# Mutating a minibinder against S-adenosylmethionine decarboxylase

The target is S-adenosylmethionine decarboxylase: MSVTVGSESTILPSSAPTTSSPVQAHEMVGEGKAWGLCTAVDLQDCQPDLIRNAEHIRRYVVELCELIGMKRFGECQVVDFGSGRVAGYSMVQLISTSLISGHFANDTNNAYLDIFSCKGYDPAVVEAFSKDFFKARRSTATVTLRY

The starting design is a 77-residue minibinder: GRRVSSEREPVRLVVPVGDVLDAVRAVRALLRDYDASDDDGKRQVQEFLAEARRARAAARGGEIPVVRRTLRLRRRQ

This is the structural model for those sequences.
């Protein structure tokens, strides 16, 4: 499978015109040209026992925050949530610069993660870490600048 | 958590970066024994990861860049 653009995050503007630039999204935040960024990471075919383990999910948040330099604020909430097709753990962690959240779907073993911060971070690092931490077969990342 | 030393010591990273994941794994391994939760430690880790990402992006063909950096971190005890 490819030289997916998957090792480099794709930046998709939500509805706005393009800024043509080789500058990465987190540099825009660091330069004060954007207020922050949100990275949506989708993981496909995660190892089932890892996404059904609340303590593993809590450790993901701790290690991710150390990796990308984010300070956690308060307790990480991991809740068995939903029913049927959407059943699985949901996670929310406030951080000093915004929040991290996700949902781990039991039916498909997919995970849907959102990393939102007004402090810059490298989305490619986040995607690579997340994929490895949950042993996903594939991943994608979508980065949105926030103004 | 674990207690950390009051002193920083040098830790040398020499990482062949065939993929950005190689650099991520190197940092994860280092953080098992060293603390980088304070502002200075976080900055050093971010600078290493940024360097690795740029080296990977600049590499041509089948080249595997080797990224070297000495970090000064407090050891976990």

The site on the target is mostly helical. Leu67, Ile68, Ala124, Val125, Ala128, Phe129 and Phe133 supply its nonpolar surface, accompanied by the acidic Glu63, Glu66, Asp122 and Asp132, the basic Arg59 and Lys135, and His26 and Gly69.

All structures and binding outcomes here are computed, and none is measured. Each candidate is made from the incumbent, the best design so far. At first that is the starting design, which has no reliable placement on the target.

## 1. Leu71Phe

What is modeled here is Leu71Phe, and it appears to enhance binding. The binder now takes a defined position, yet Phe71, on its second strand, makes no lasting contact with the target, so any benefit is probably indirect. This candidate becomes the incumbent.

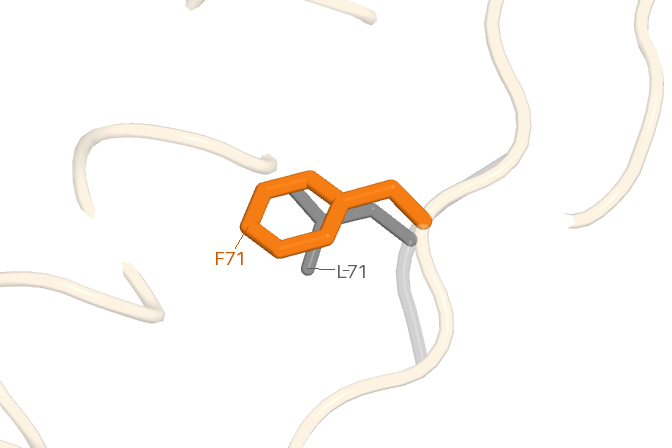
Leu71Phe, with the old side chain gray and the new one orange; target residues, blue in close-ups, are too distant to appear. These views use one predicted model apiece and draw its polar contacts as dashes; some don't hold up in repeat predictions, and the text doesn't count them.

## 2. Val27Leu and Arg28Pro

Seemingly, the Val27Leu and Arg28Pro variant's predicted affinity is far lower than the incumbent's. On the binder's first helix, Val27 normally rests against target Leu67, while Arg28 forms salt bridges to target Glu63 and Asp132 and lies against Phe129. The mutant has no settled placement. Proline removes the charge and probably distorts the helix, though the leucine may contribute.

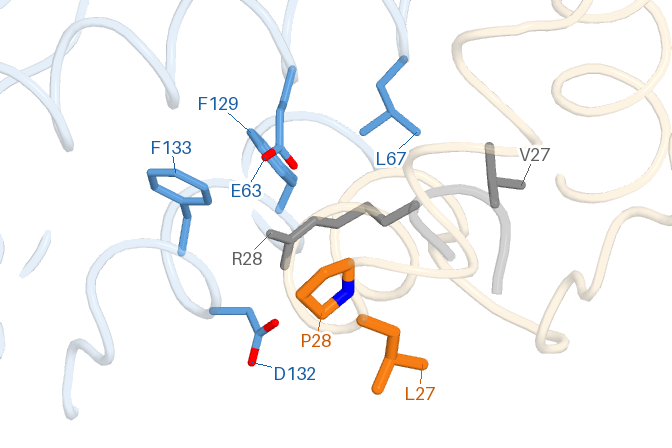
Arg28Pro and Val27Leu overlaid on the incumbent's pose, with target Glu63, Leu67, Phe129, Asp132 and Phe133.

## 3. Val20Trp

With Val20Trp applied, predicted binding is greatly reduced. Binder Val20, on the first helix, only grazes target Ala124, Val125 and Ala128, which might suggest room to spare. With tryptophan the docking becomes uncertain, so an indole is probably more than this patch can accommodate.

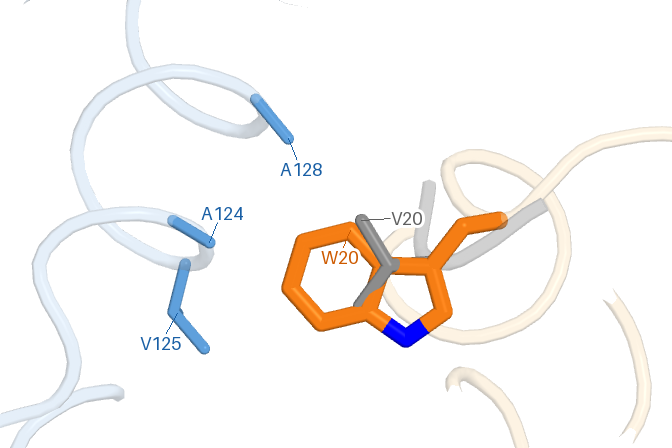
Val20Trp beside target Ala124, Val125 and Ala128.

## 4. Arg25His

For the binder carrying Arg25His, the modeled association is strongly disfavored relative to the incumbent. Arg25, on the first helix, pairs with target Asp132 despite the nearby positive charge of target Lys135. Histidine, shorter and mostly neutral, presumably cannot keep that salt bridge, and no dependable complex emerges.

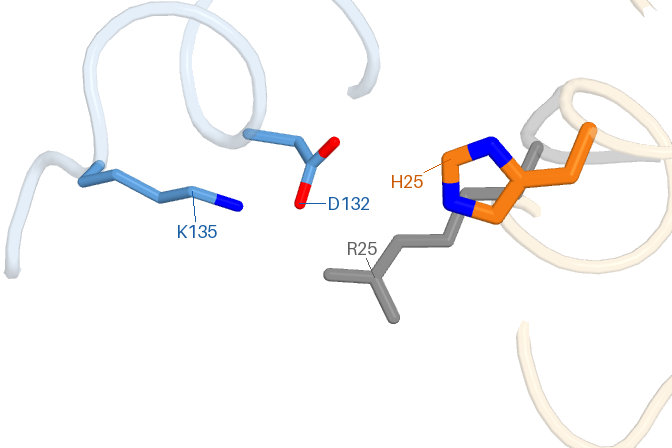
Arg25His with target Asp132 and Lys135.

## 5. Arg28Trp and Gln46Ile

If the binder takes Arg28Trp and Gln46Ile, it is predicted to bind much less strongly. Tryptophan cannot replace Arg28's salt bridges to target Glu63 and Asp132. On the second helix, Gln46 hydrogen-bonds to the backbone of target Leu67 and leans on Ile68, and an isoleucine side chain offers no such bond. Either loss could explain why the binder no longer docks convincingly.

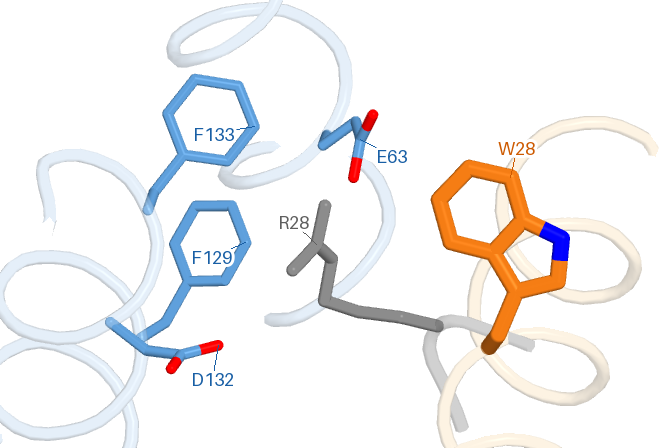
Arg28Trp superposed on the incumbent's pose, with target Glu63, Phe129, Asp132 and Phe133.

## 6. Val27Asn and Lys42Asn

For the Val27Asn and Lys42Asn variant, we'd expect binding far weaker than the incumbent's. Its placement is unresolved. Asn27 would put a polar amide where valine meets target Leu67, a plausible cost. Binder Lys42, on the second helix, touches target Gly69 near target Lys119, and the effect of replacing it cannot be separated out.

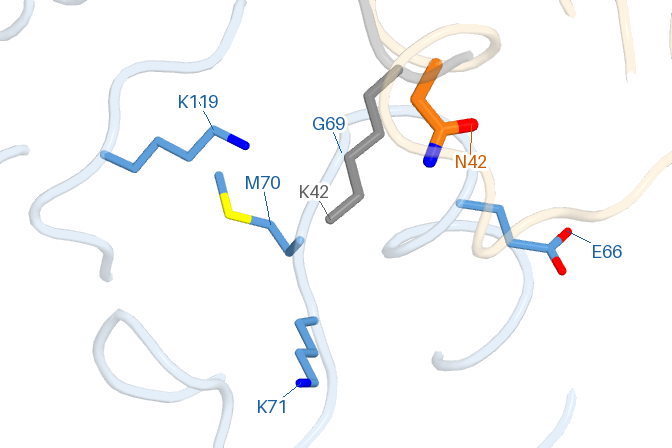
Lys42Asn overlaid on the incumbent's pose, with target Glu66, Gly69, Met70, Lys71 and Lys119.

## 7. Leu31Pro

The mutation modeled here is Leu31Pro, and it appears to impair binding severely. Leu31, on the binder's first helix, lies against target Glu66. Proline shortens the side chain and removes a backbone hydrogen-bond donor, and the mutant finds no clear position.

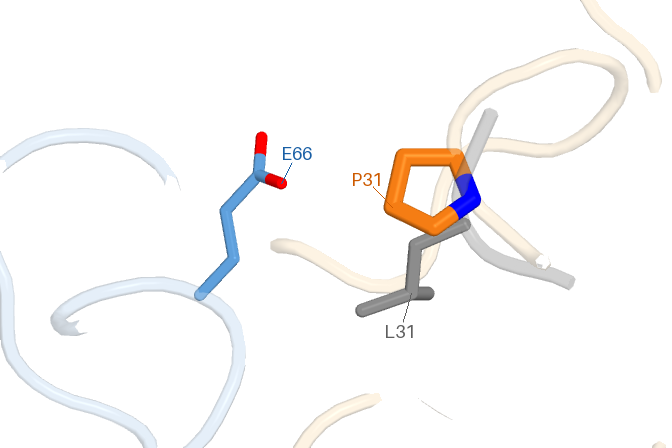
Leu31Pro superposed on the incumbent's pose, beside target Glu66.

## 8. Leu31His

The Leu31His variant's computed affinity seems lower than the incumbent's. The docking is again uncertain, but the penalty is smaller than with proline. A reasonable reading is that both lose leucine's fit against target Glu66, while proline also disturbs the helix.

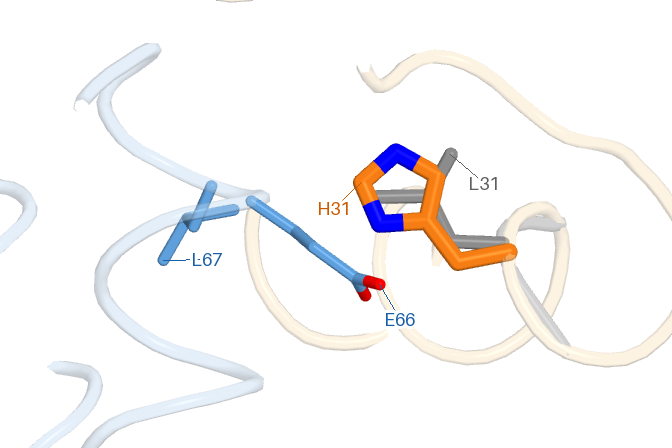
Leu31His overlaid on the incumbent's pose, with target Glu66 and Leu67.

## 9. Arg25Asn and Leu49Asp

With Arg25Asn and Leu49Asp applied, modeled binding falls sharply. Asparagine gives up the charge that pairs with target Asp132, while aspartate puts a charge where Leu49, on the second helix, meets the nonpolar target Val125. Either could account for the lack of a well-defined complex.

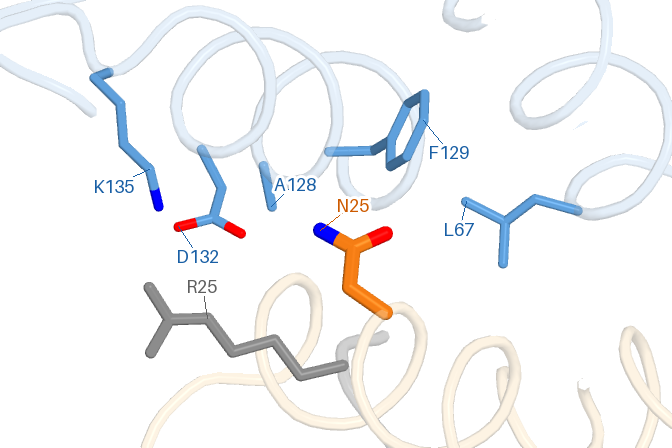
Arg25Asn superposed on the incumbent's pose, with target Leu67, Ala128, Phe129, Asp132 and Lys135.

## 10. Arg12Glu

For the binder carrying Arg12Glu, the predicted association is strongly favored over the incumbent. Neither residue at this first-strand position holds a contact with the target, and binder Leu49 loses its contact with target Val125, so the contacts do not explain the gain. Reversing a charge may ease repulsion within this arginine-rich binder. The new incumbent carries Leu71Phe and Arg12Glu.

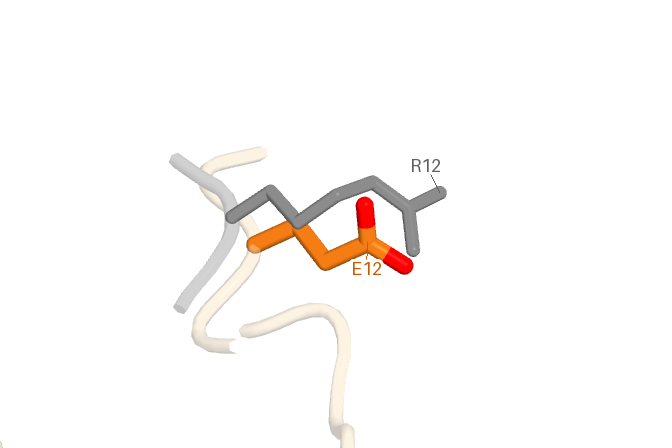
Arg12Glu, with no target residue near enough to draw.

## 11. Val20Thr

If the binder takes Val20Thr, it is expected to bind much less strongly. Thr20 sits more closely against target Val125 and Ala128 than valine does, and binder Leu49 regains target Val125. The closer packing leaves the loss unexplained.

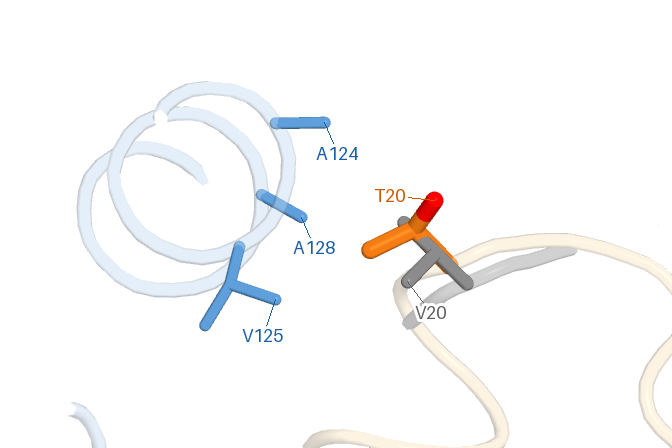
Val20Thr with target Ala124, Val125 and Ala128.

## 12. Leu49Ala and Arg76His

For the Leu49Ala and Arg76His variant, we'd expect much weaker binding than the incumbent's. Alanine trims away the side chain with which Leu49 now meets target Leu67, and histidine probably forfeits the salt bridge from Arg76, in a binder loop, to target Glu66. The binder cannot be placed reliably, and neither mutation can be singled out.

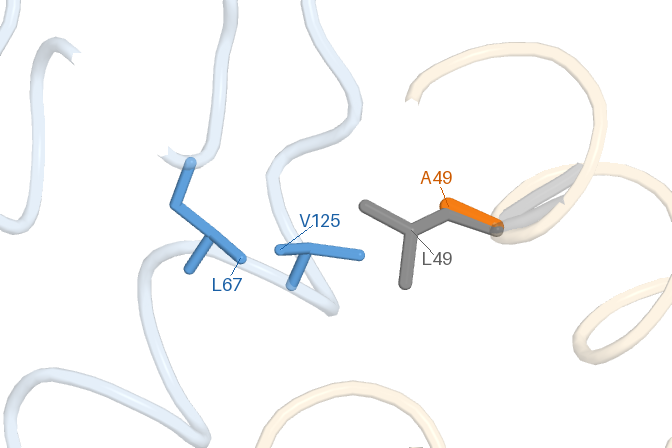
Leu49Ala overlaid on the incumbent's pose, with target Leu67 and Val125.

## 13. Val20Thr and Lys42Ala

What is modeled here is Val20Thr with Lys42Ala, and the pair appears to enhance binding. Thr20 nestles against target Ala124, Val125 and Ala128, while Ala42 only brushes target Gly69. Binder Ala36 gains a backbone hydrogen bond to target Glu66, although binder Asp35 also approaches that acid. Binder Leu49 picks up target Val125, while binder Val24 and Arg53 lose their packing against target Leu67 and Asp122, respectively.

Since Val20Thr alone fares badly, Lys42Ala makes the difference in this background, perhaps by removing a positive charge near target Lys119. Both mutations pass into the incumbent.

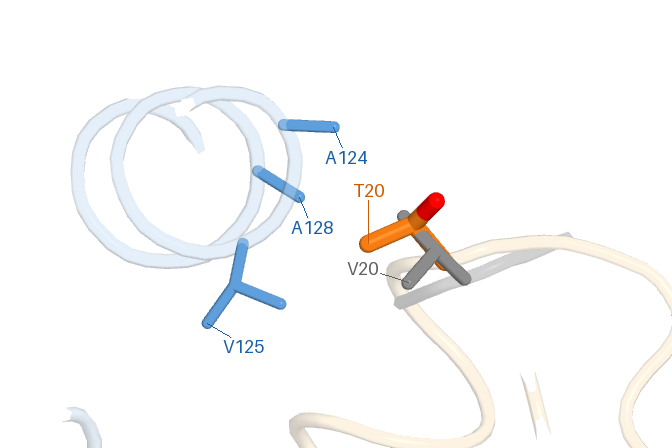
Val20Thr beside target Ala124, Val125 and Ala128.

## 14. Thr20Val and Arg25Leu

Seemingly, the Thr20Val and Arg25Leu variant has far lower predicted affinity than the incumbent. Val20 again only skims target Ala124, Val125 and Ala128, and Leu25 scarcely reaches target Asp132, with no salt bridge. Some packing returns elsewhere, but the hydrogen bonds from binder Ala36 to target Glu66 and binder Arg53 to target His26 disappear. This fits a need for Arg25, though the reversion may share the blame.

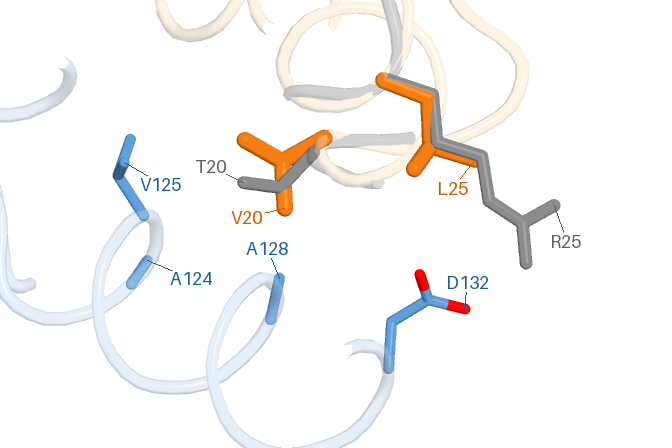
Thr20Val and Arg25Leu with target Ala124, Val125, Ala128 and Asp132.

## 15. Leu31Phe

With Leu31Phe applied, binding is predicted to be reduced. The ring keeps leucine's contact with target Glu66 and adds Leu67. However, binder Thr20 leaves target Ala124, and the hydrogen bonds from binder Ala36 and Arg53 are lost. The extra bulk may nudge the rest of the interface out of register.

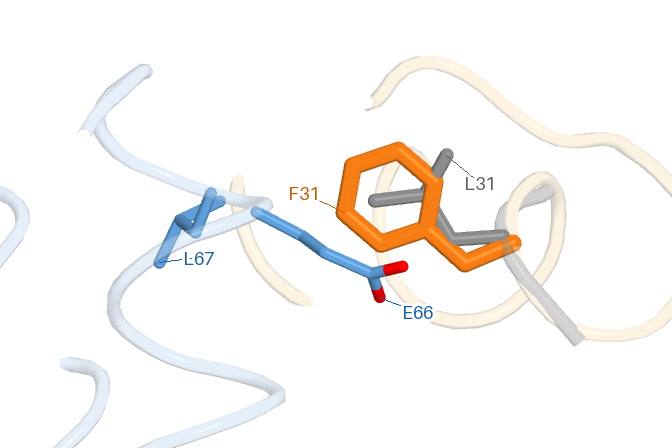
Leu31Phe with target Glu66 and Leu67.

## 16. Arg53Leu

For the binder carrying Arg53Leu, the computed association is heavily disfavored relative to the incumbent. From the second helix, Arg53 hydrogen-bonds to target His26 and forms a salt bridge with Asp122. Leucine still touches that aspartate but makes neither polar interaction, the likely cause. Binder Thr20 also loses target Val125, and binder Ala36 its bond to target Glu66.

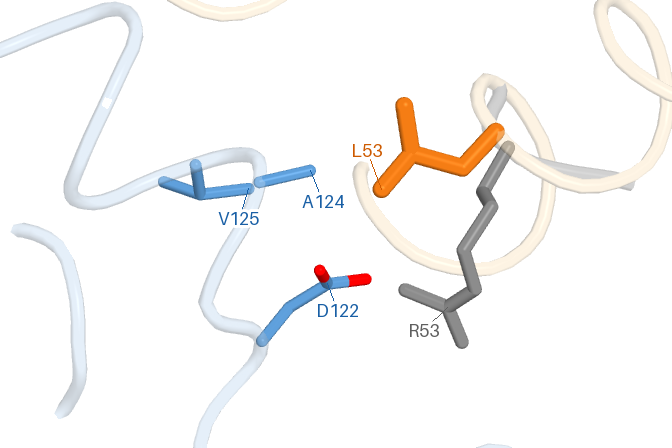
Arg53Leu, with the incumbent laid onto the new pose, beside target Asp122, Ala124 and Val125.

## 17. Thr20Pro

If the binder takes Thr20Pro, it is predicted to bind far less strongly. Proline keeps none of threonine's steady contacts with target Ala124, Val125 and Ala128, and binder Val24 also loses target Val125. The second helix gains contacts at target Leu67 and Ile68, but these apparently cannot compensate for loosening the first.

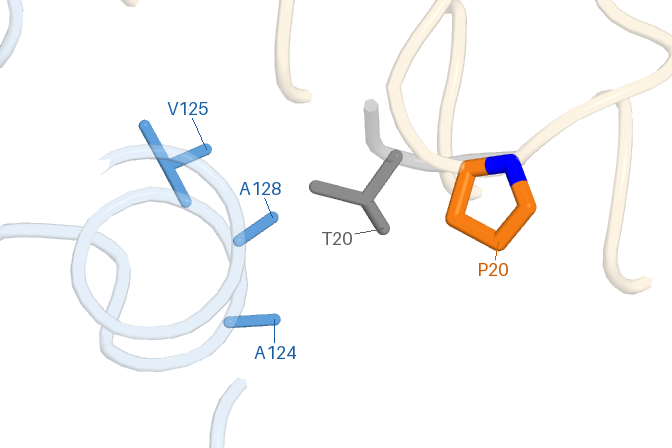
Thr20Pro with target Ala124, Val125 and Ala128.

## 18. Gln46Tyr

For the Gln46Tyr variant, we'd expect binding far weaker than the incumbent's. Tyrosine abandons glutamine's contacts with target Leu67 and Ile68, instead lying against target His26 and hydrogen-bonding to it. The binder shifts, its Arg53 loses target His26, and its Thr20 leaves target Ala124 and Ala128. Glutamine's bond to the target backbone probably helps set the binder's position.

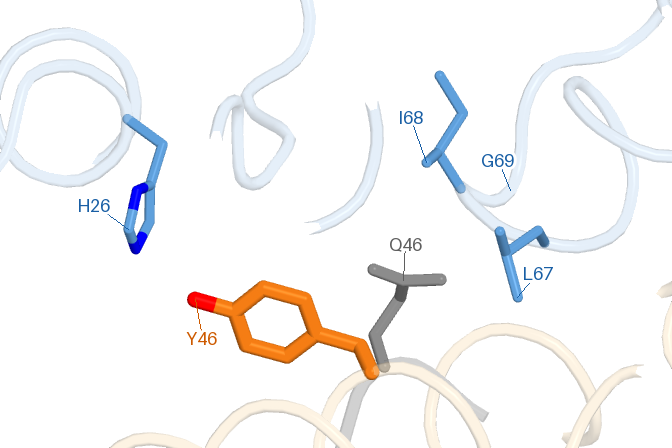
Gln46Tyr with target His26, Leu67, Ile68 and Gly69.

## What the target wants

The best design carries Arg12Glu, Val20Thr, Lys42Ala and Leu71Phe: GRRVSSEREPVELVVPVGDTLDAVRAVRALLRDYDASDDDGARQVQEFLAEARRARAAARGGEIPVVRRTFRLRRRQ

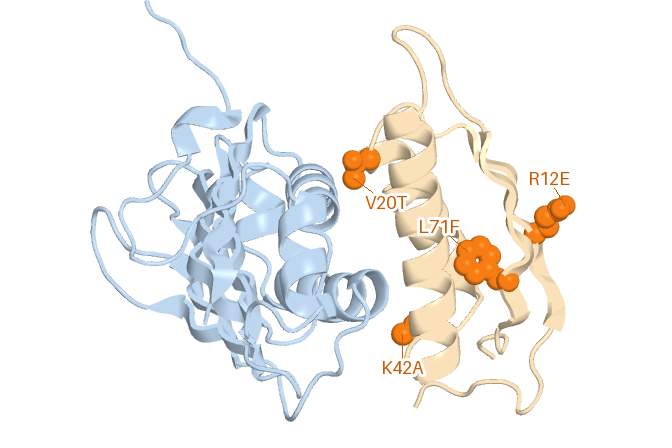
The final complex, with the target pale blue, the binder pale orange and side chains that differ from the start as orange spheres.

This design has a confidently modeled interface and is predicted to bind far better than the start. The predictions favor long, positive binder side chains facing the target's acids: Arg25 to Asp132, Arg28 to Glu63 and Asp132, Arg53 to Asp122, and Arg76 to Glu66. Single mutations support Arg25 and Arg53, whereas Arg28 and Arg76 are changed only alongside other residues.

They also favor moderately sized nonpolar side chains at binder positions 27, 31 and 49, against target Leu67, Glu66 and Val125, with binder Gln46 bonding to the target backbone. Binder Leu21 and Val24 add packing but are untested. Position 20 suits a small residue, with threonine favored only in company with Ala42. Away from the interface, binder Glu12 and Phe71 are worth keeping.

The predictions disfavor proline in the first helix, aromatic bulk at binder positions 20, 31 and 46, and trading a salt bridge or hydrogen bond for extra packing.